Target, an RloB domain-containing protein from Thermoplasmata (possibly a single domain of it): MSFYPALPTILIVTEGFTEKNYLERLRERDVGYTVIVKRSPEQRPEKILKYCEAQVRERALDLKTQDAAYCVFDTDYTSEEKLQEILVRAKKKGIRIILSKPCFEVFFLLHFTGNIDSLAVPKDAKEELANYLEGYSETGDYWKKLLPMQQRAIERSRRFAIPDRIDLRKCANGTNIYELFDDIHHRKGKS

Starting binder, an 87-residue minibinder: DEEYRKKMKKMAKEILDLIDEIDEEDDEEERERLLEELREKIKELYRRYGGKGLSEEDLNLVFRLVQTFFFRYYGITDPEEIEEFLQ

Predicted complex (target, then binder):
């Protein structure tokens, strides 16, 4: 058997099933790269990051060259000090952190509205989302309703970027999910 | 075949540990020695496990380790050139 190179891989580690179920749909056939989405077995941000590190290692991903790794999680469950420690560690490991405030459902809301500033806690986002996705549940399949608005949501999210050097517990609601989509679009441009 | 797979994964872990050690080593002479050790382990991994007998997923791990070694430390990506070095 002759040697042949592995495809560039984007690893995405999520906190919850909502993120995992949505982001798995980014995997495409015959595009010259692979998307792998794994939900962390533990939900604390530092444990999510360590799980991502382990997945990078087990898969022999090379984050310095062709591969990428992302951790996607919500801001609401840890102190500012811990969040900053996690960001520093992730940067040293070449792992990118995608935060959503108060929770990932903010990105779903951006498919339908640009008004997310009044959401104080994850429950508010989920209740508001039910106005657009009837009977919203974290296990539901909403891809058909979300996909047509995805590009709009991505562009809206740029205006709601979460800064990486300001007090994250006091910042406005938003998400950095556009960074992941930019990476994917860049890779499609090269295939 | 589970025994074969376990042996492959053990060698892959040793290679990953060695890569970490190289990345942390500041002494040029010791770094070069570790690189020589890594090169020999990569050749052995490919010789033993680069053929048939593994699932597609496990074989992909083997080839990814080989690819990482050549690209990171020598800048080599050409599969024919890599294959020739591994012979």
């Amino acid at each position: 058997m002759s040697f042949y190179p592995a495809l560039p891989t984007i690893l995405i580690v999520t906190e919850g099933f909502t993120e995992k179920n949505y982001l798995e749909r980014l995997r495409e056939r015959d595009v010259g790269y692979t998307v792998i989405v794994k939900r962390s077995p533990e939900q604390r941000p530092e444990k999510i990051l360590k799980y991502c590190e382990a997945q990078v290692r087990e898969r022999a991903l090379d984050l310095k060259t062709q591969d990428a790794a992302y951790c996607v999680f919500d801001t609401d469950y840890t102190s500012e000090e811990k969040l900053q420690e996690i960001l520093v560690r992730a940067k040293k490991k070449g792992i990118r952190i995608i935060l959503s405030k108060p929770c990932f459902e903010v990105f779903f809301l951006l498919h339908f509205t640009g008004n997310i500033d009044s959401l104080a806690v994850p429950k508010d986002a989920k209740e508001e989302l039910a106005n657009y996705l009837e009977g919203y549940s974290e296990t539901g399949d909403y891809w058909k309703k979300l996909l047509p608005m995805q590009q709009r949501a991505i562009e809206r999210s740029r205006r709601f970027a979460i800064p990486d050097r300001i007090d994250l517990r006091k910042c406005a609601n938003g998400t950095n999910i556009y960074e992941l989509f930019d990476d994917i679009h860049h890779r499609k441009g090269k295939s | 075949d589970e025994e074969y797979r376990k042996k492959m994964k053990k060698m892959a872990k040793e290679i990953l540990d060695l890569i970490d050690e190289i990345d942390e080593e500041d002494d040029e002479e010791e770094r070069e020695r570790l690189l020589e050790e890594l090169r020999e382990k990569i050749k052995e991994l490919y010789r033993r496990y680069g053929g048939k007998g593994l699932s597609e997923e496990d074989l992909n791990l083997v080839f990814r380790l080989v690819q990482t070694f050549f690209f990171r430390y020598y800048g080599i990506t050409d599969p024919e050139e890599i294959e020739e070095f591994l012979q």

The site took in the target's N-terminal loop, M1 to L7, the strand residue T9, the helical R57 to R59, and the following loop out to D67. Binder helix 3 lay across it, with further contacts from helices 1, 2 and 4. All structures and binding outcomes here were computed, not measured. The starting binder was the first baseline.

## Design 1

The substitutions were L59F, R64H and P79V. L59 had touched target M1, and P79 target F3 and P5. R64 had packed against target A6, A60 and L61, hydrogen-bonded to T9 and the L7 backbone, and formed a salt bridge with D67. The result was a large predicted loss, with no reliable pose. Histidine, shorter and mostly neutral, probably could not maintain arginine's network.

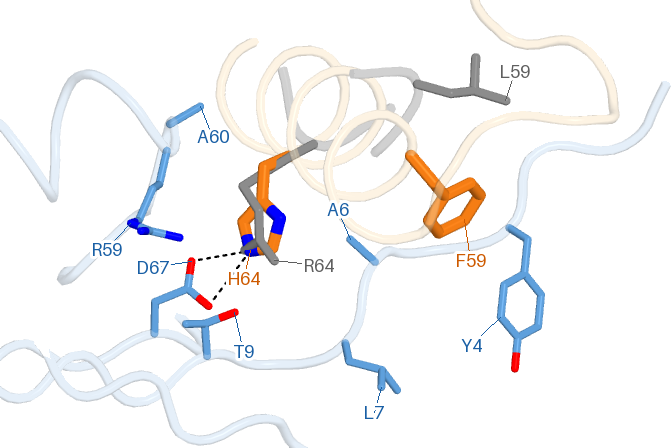
R64H and L59F near target Y4, A6, T9 and D67, with old side chains gray, new ones orange and target residues blue. Each close-up shows one of several predicted models, with close polar atoms joined by dashes; some don't hold up in repeat predictions, and the text doesn't count them.

## Design 2

D17L, R64L and R72L replaced residues that had formed salt bridges with target R57, D67 and D62, respectively. A large predicted loss followed, and the binder's placement became uncertain. Leucine cannot pair with a charge, which likely mattered on this polar surface.

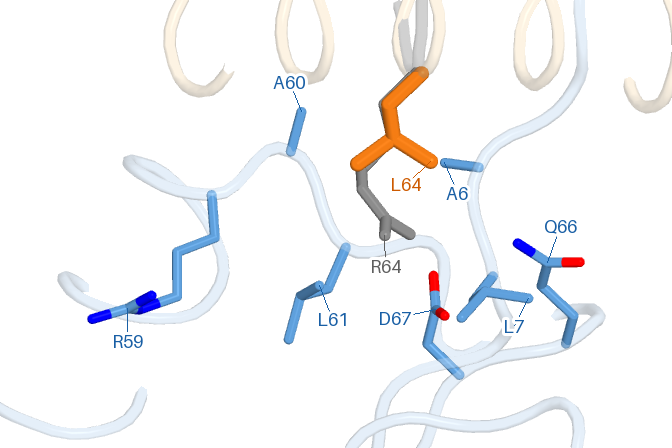
R64L, overlaid on the baseline pose, near target A6, A60 and D67.

## Design 3

This design combined D20Y, Y46M and G51V. D20 had paired with target R57, Y46 had packed on target F3 and hydrogen-bonded to the M1 and F3 backbone, and G51 had grazed M1. It gave a large predicted loss and no dependable complex. Losing the charge or the ring may have contributed, as may stiffening a loop glycine.

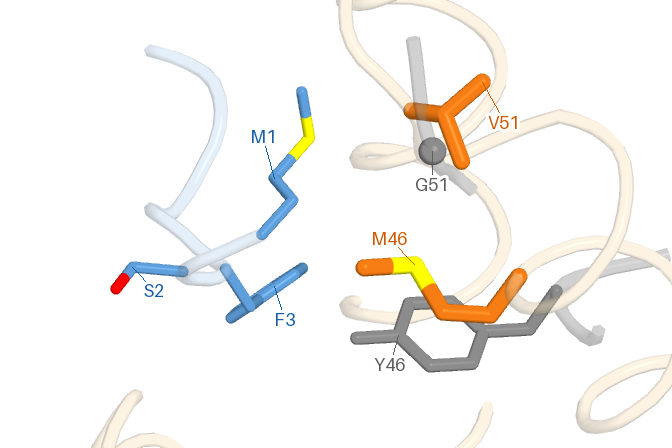
Y46M and G51V beside target M1, S2 and F3.

## Design 4

D23I, F63A and Q67T came next. D23 had paired with target K64, and F63 had covered target M1, F3 and Y4. Q67, against target F3 and P5, had hydrogen-bonded to Q66 and the A6 backbone. The predicted loss was large, leaving the pose unresolved. The shorter side chains at 63 and 67 plausibly left the target's N-terminal loop unsupported.

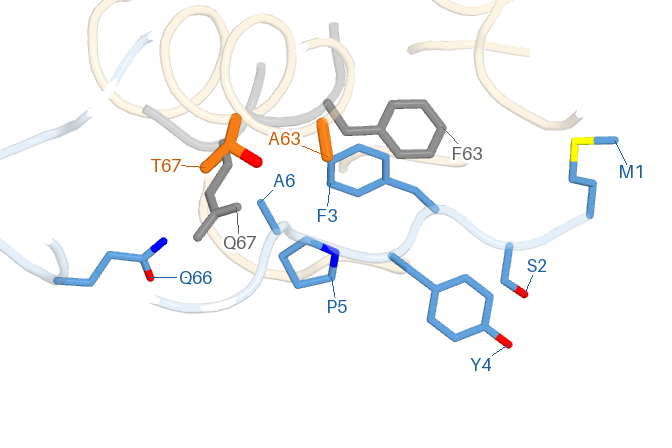
F63A and Q67T with target M1 to A6 and Q66.

## Design 5

D20N, R64V and L65V altered a partner of target R57, the partner of target D67, and a leucine resting on target A60. No convincing pose emerged from this large predicted loss. Charge pairs were removed, and valine's branching also suits helices poorly.

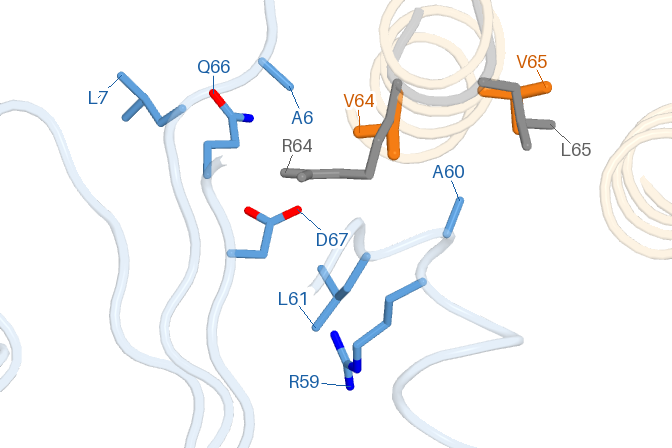
R64V and L65V, overlaid on the baseline pose, near target A6, A60 and D67.

## Design 6

The substitutions were L16V, L61F and R72H. L16 had leaned on target R57, binder L61 had touched target R59 and A60, and R72 had paired with target D62. The outcome was a predicted loss, milder than the earlier ones, though the pose was again uncertain. Histidine would probably be a poor partner for the aspartate.

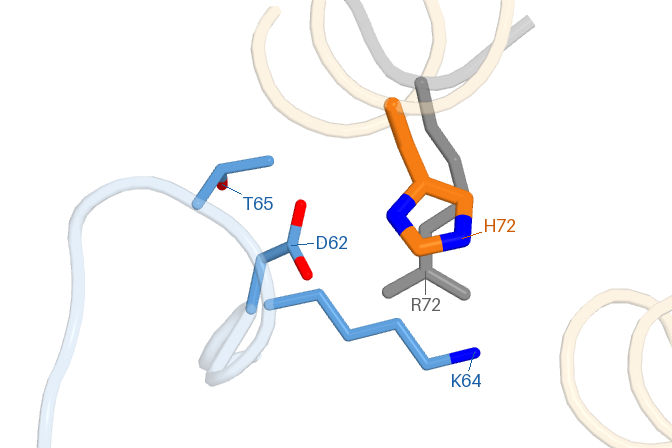
R72H beside target D62, K64 and T65.

## Design 7

Y46L, Q67D and E83M changed residues that all contacted target F3, with Y46 and E83 hydrogen-bonding to its backbone. This brought a large predicted loss without a trustworthy pose. Aspartate lacks glutamine's reach and hydrogen-bond donor, which may have broken the links to target A6 and Q66.

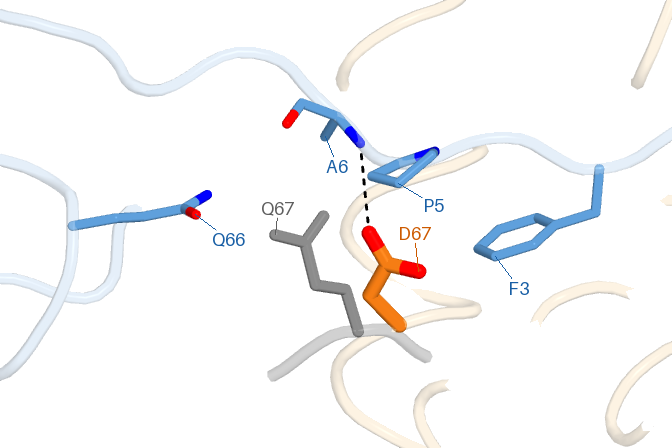
Q67D near target F3, P5, A6 and Q66.

## Design 8

L16E, F71Y and I82L replaced side chains packed against target R57, T65 and F3, respectively. The design showed a large predicted loss and could not be placed reliably. One possibility is that E16 crowded more negative charge beside binder D17 and D20, but the contacts did not settle the cause.

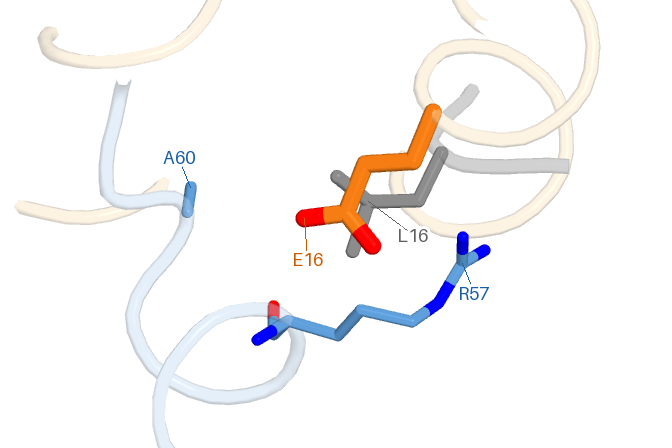
L16E beside target R57 and A60.

## Design 9

R64K was joined by L65Y and V66Y. R64 had bridged both target loops, L65 had touched target A60, and V66 target F3. A large predicted loss resulted, with no settled pose. Lysine keeps the charge but lacks arginine's broad hydrogen-bonding head, and the tyrosines may have been too bulky.

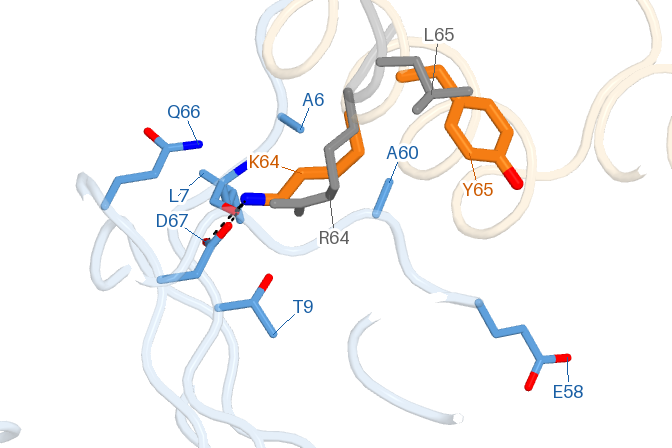
R64K and L65Y near target A6, T9, A60 and D67.

## Design 10

This design carried D17R, L61E and E83A. The old residues had contacted target R57, target R59 and A60, and the target F3 backbone, in that order. It too was a large predicted loss with an uncertain pose. Reversing the charge at 17 probably turned attraction to target R57 into repulsion.

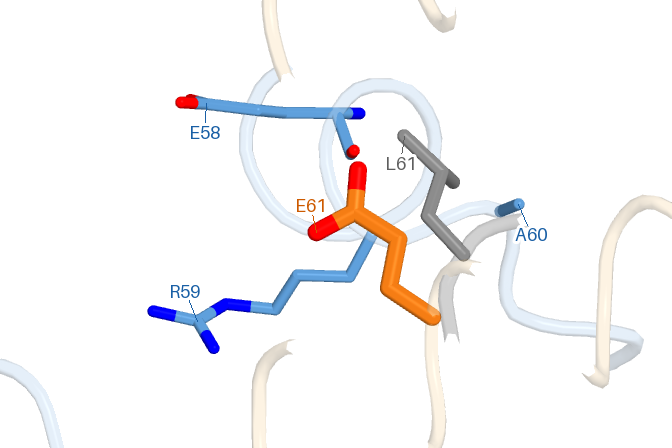
L61E beside target E58, R59 and A60.

## Design 11

Y46W, L59I and L61W changed residues that had touched target M1 and F3, target M1, and target R59 and A60, respectively. The prediction was essentially unchanged, and the baseline stayed.

W46 still packed on target F3 but lost the backbone hydrogen bonds, and I59 made no lasting contact. W61 shifted to target E58, packing against it and hydrogen-bonding to its backbone. Binder R72 and E83 added packing on target K64 and F3. These positions seemed adaptable, although opposing effects could have cancelled.

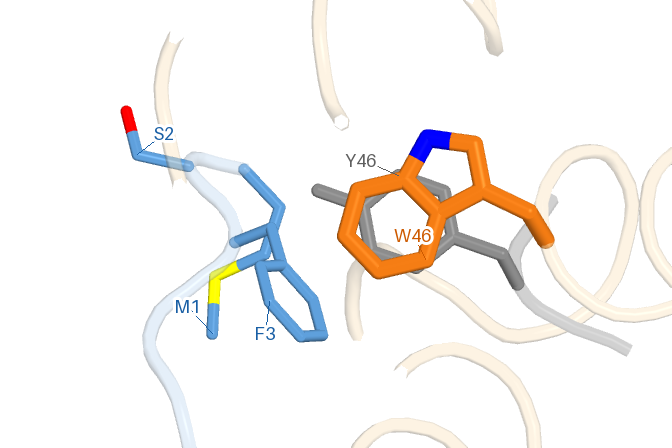
Y46W beside target M1, S2 and F3.

## Design 12

Y46A, Q67E and I82E all replaced side chains that packed on target F3. The predicted loss was large, and no credible pose remained. Removing a ring and introducing acids likely made a poor pocket for that phenylalanine.

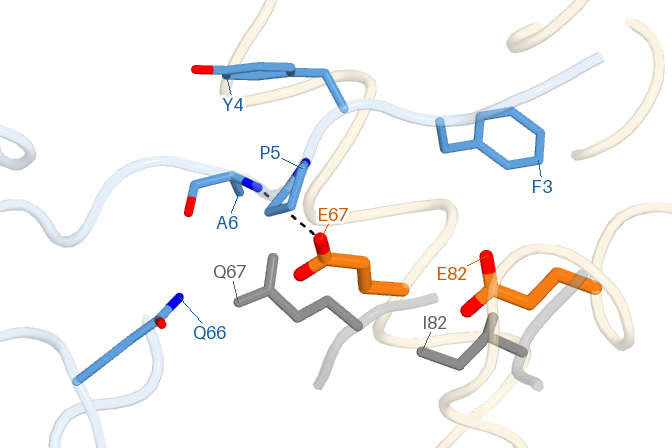
Q67E and I82E with target F3 to A6 and Q66.

## Design 13

The substitutions were K13E, R64M and V66S. K13 had only brushed target R57, R64 had paired with target D67, and V66 had touched target F3. Again there was a large predicted loss and no reliable placement. Methionine can mimic arginine's nonpolar stem but not its polar tip, and serine probably offered F3 little packing.

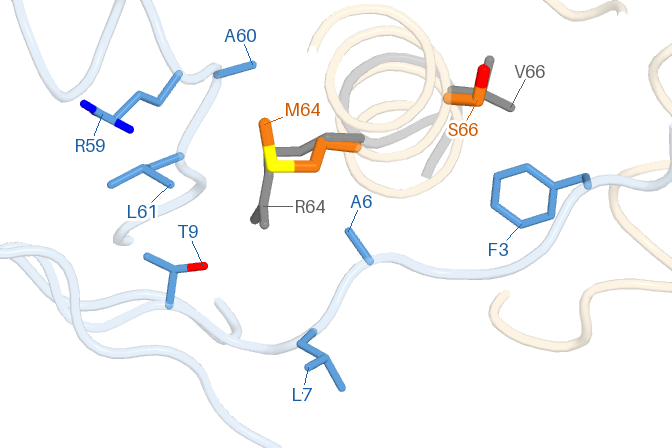
R64M and V66S, overlaid on the baseline pose, near target F3, A6, T9 and A60.

## Design 14

L16N and D20Y changed neighbors of target R57, while I82L changed a neighbor of target F3. Together they produced a predicted loss, with the pose in doubt. Target R57 may have missed both the leucine's packing and the aspartate's charge.

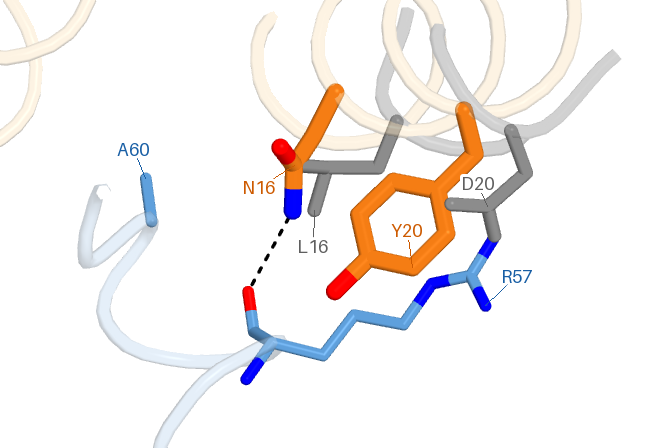
L16N and D20Y beside target R57 and A60.

## Design 15

This design combined I19K, K52E and F63Y. Neither I19 nor K52 had made steady contact with the target, while F63 had packed on target M1, F3 and Y4. A large predicted gain made it the new baseline, and all three substitutions were carried forward.

K19 formed a salt bridge with target D62, E52 stayed clear of the target, and Y63 kept target F3 and Y4 but released M1. Binder T68 gained packing on target Q66, and R72 on target K64 and T65, while Y46 lost its hydrogen bond to the F3 backbone. Adding a charge pair while preserving the ring at 63 is a plausible explanation, but no substitution was tested alone.

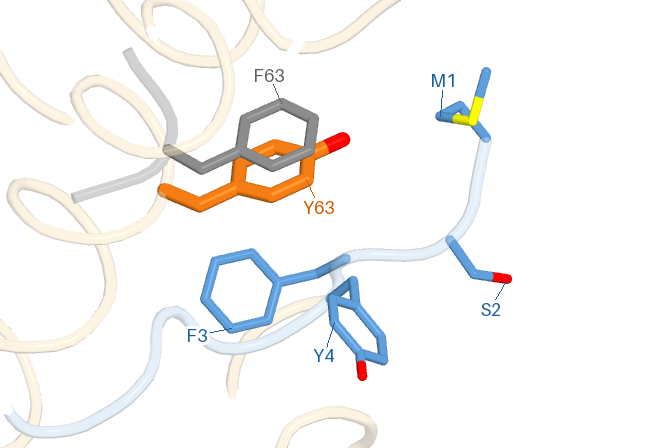
F63Y beside target M1, S2, F3 and Y4.

## Design 16

R31K, F71Q and E83G were made on the new baseline. R31 had no steady target contact, F71 had packed on target T65 and Q66, and E83 had hydrogen-bonded to the target F3 backbone. The result was a further predicted gain, and all three were kept in the baseline.

K31 remained out of contact, Q71 touched only target T65, and G83 merely grazed target F3, which also lost contact with binder P79. Glutamine may suit this polar edge better than phenylalanine, but the thinner contacts did not explain the gain.

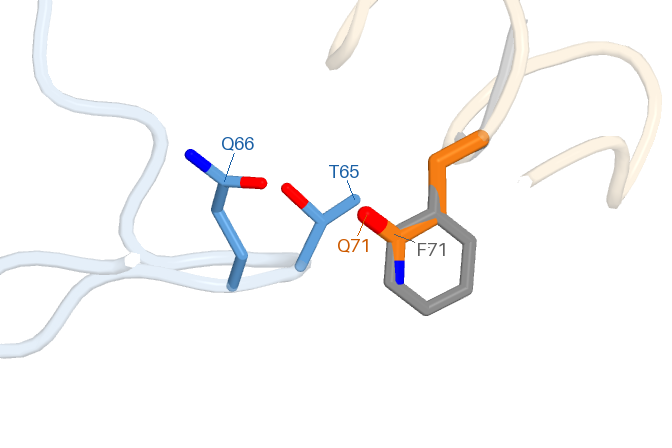
F71Q beside target T65 and Q66.

## Design 17

K19R, D23E and R64E replaced the salt-bridge partners of target D62, K64 and D67, respectively. They brought a large predicted loss and were dropped.

Neither R19 nor E23 held a steady contact, despite keeping their charges. E64 still packed on target A6 and A60, but lost the hydrogen bonds to T9 and the R59 backbone and sat near the like charge of target D67. Binder T68 let go of target D62 and Q66. New contacts elsewhere, including a salt bridge from binder E57 to target R59, did not compensate. Charge reversal at 64 probably contributed, along with the broken pairs at 19 and 23.

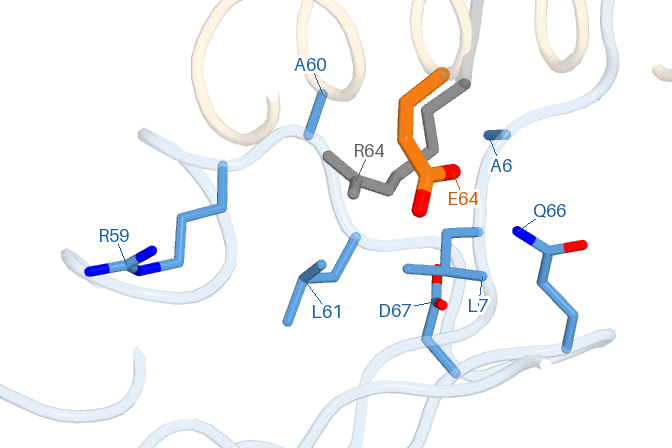
R64E near target A6, R59, A60 and D67.

## The final binder

Design 16 was the best overall, a large predicted gain over the start with a confidently modelled interface. It carried I19K, R31K, K52E, F63Y, F71Q and E83G.

Final sequence: DEEYRKKMKKMAKEILDLKDEIDEEDDEEEKERLLEELREKIKELYRRYGGEGLSEEDLNLVYRLVQTFFQRYYGITDPEEIGEFLQ

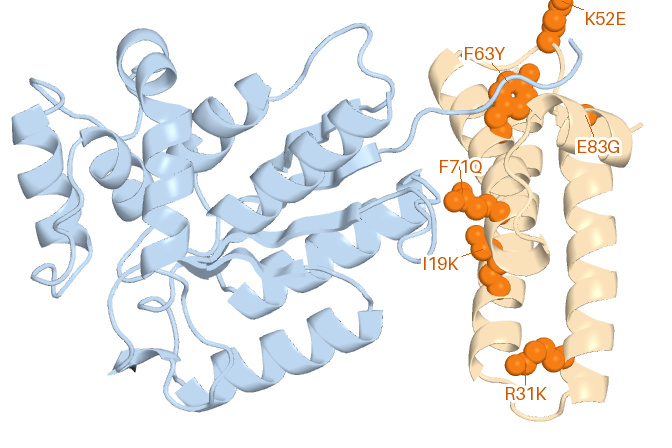
The final complex, with the target pale blue, the binder pale orange and side chains that differ from the start as orange spheres.

## What the target wants

The predictions favor arginine at binder position 64, reaching target T9 and D67, and glutamine at 67, hydrogen-bonding to target Q66 and the A6 backbone. Every design that replaced either was a large predicted loss, though always alongside other substitutions.

Around target F3, they favor aromatic rings at binder 46 and 63, supported by nonpolar V66 and I82. Along the charged surface, they favor binder D17 and D20 facing target R57, D23 facing target K64, and K19 and R72 facing target D62. Leucines at binder 16 and 65 supply packing on target A60.

Binder positions 59, 61, 71 and 83 accepted some changes, and the target M1 contacts appeared dispensable. The predictions argue against shrinking or charging the pocket around target F3, removing or reversing salt-bridge charges, and assuming that a side chain of the same charge will reach the same partner.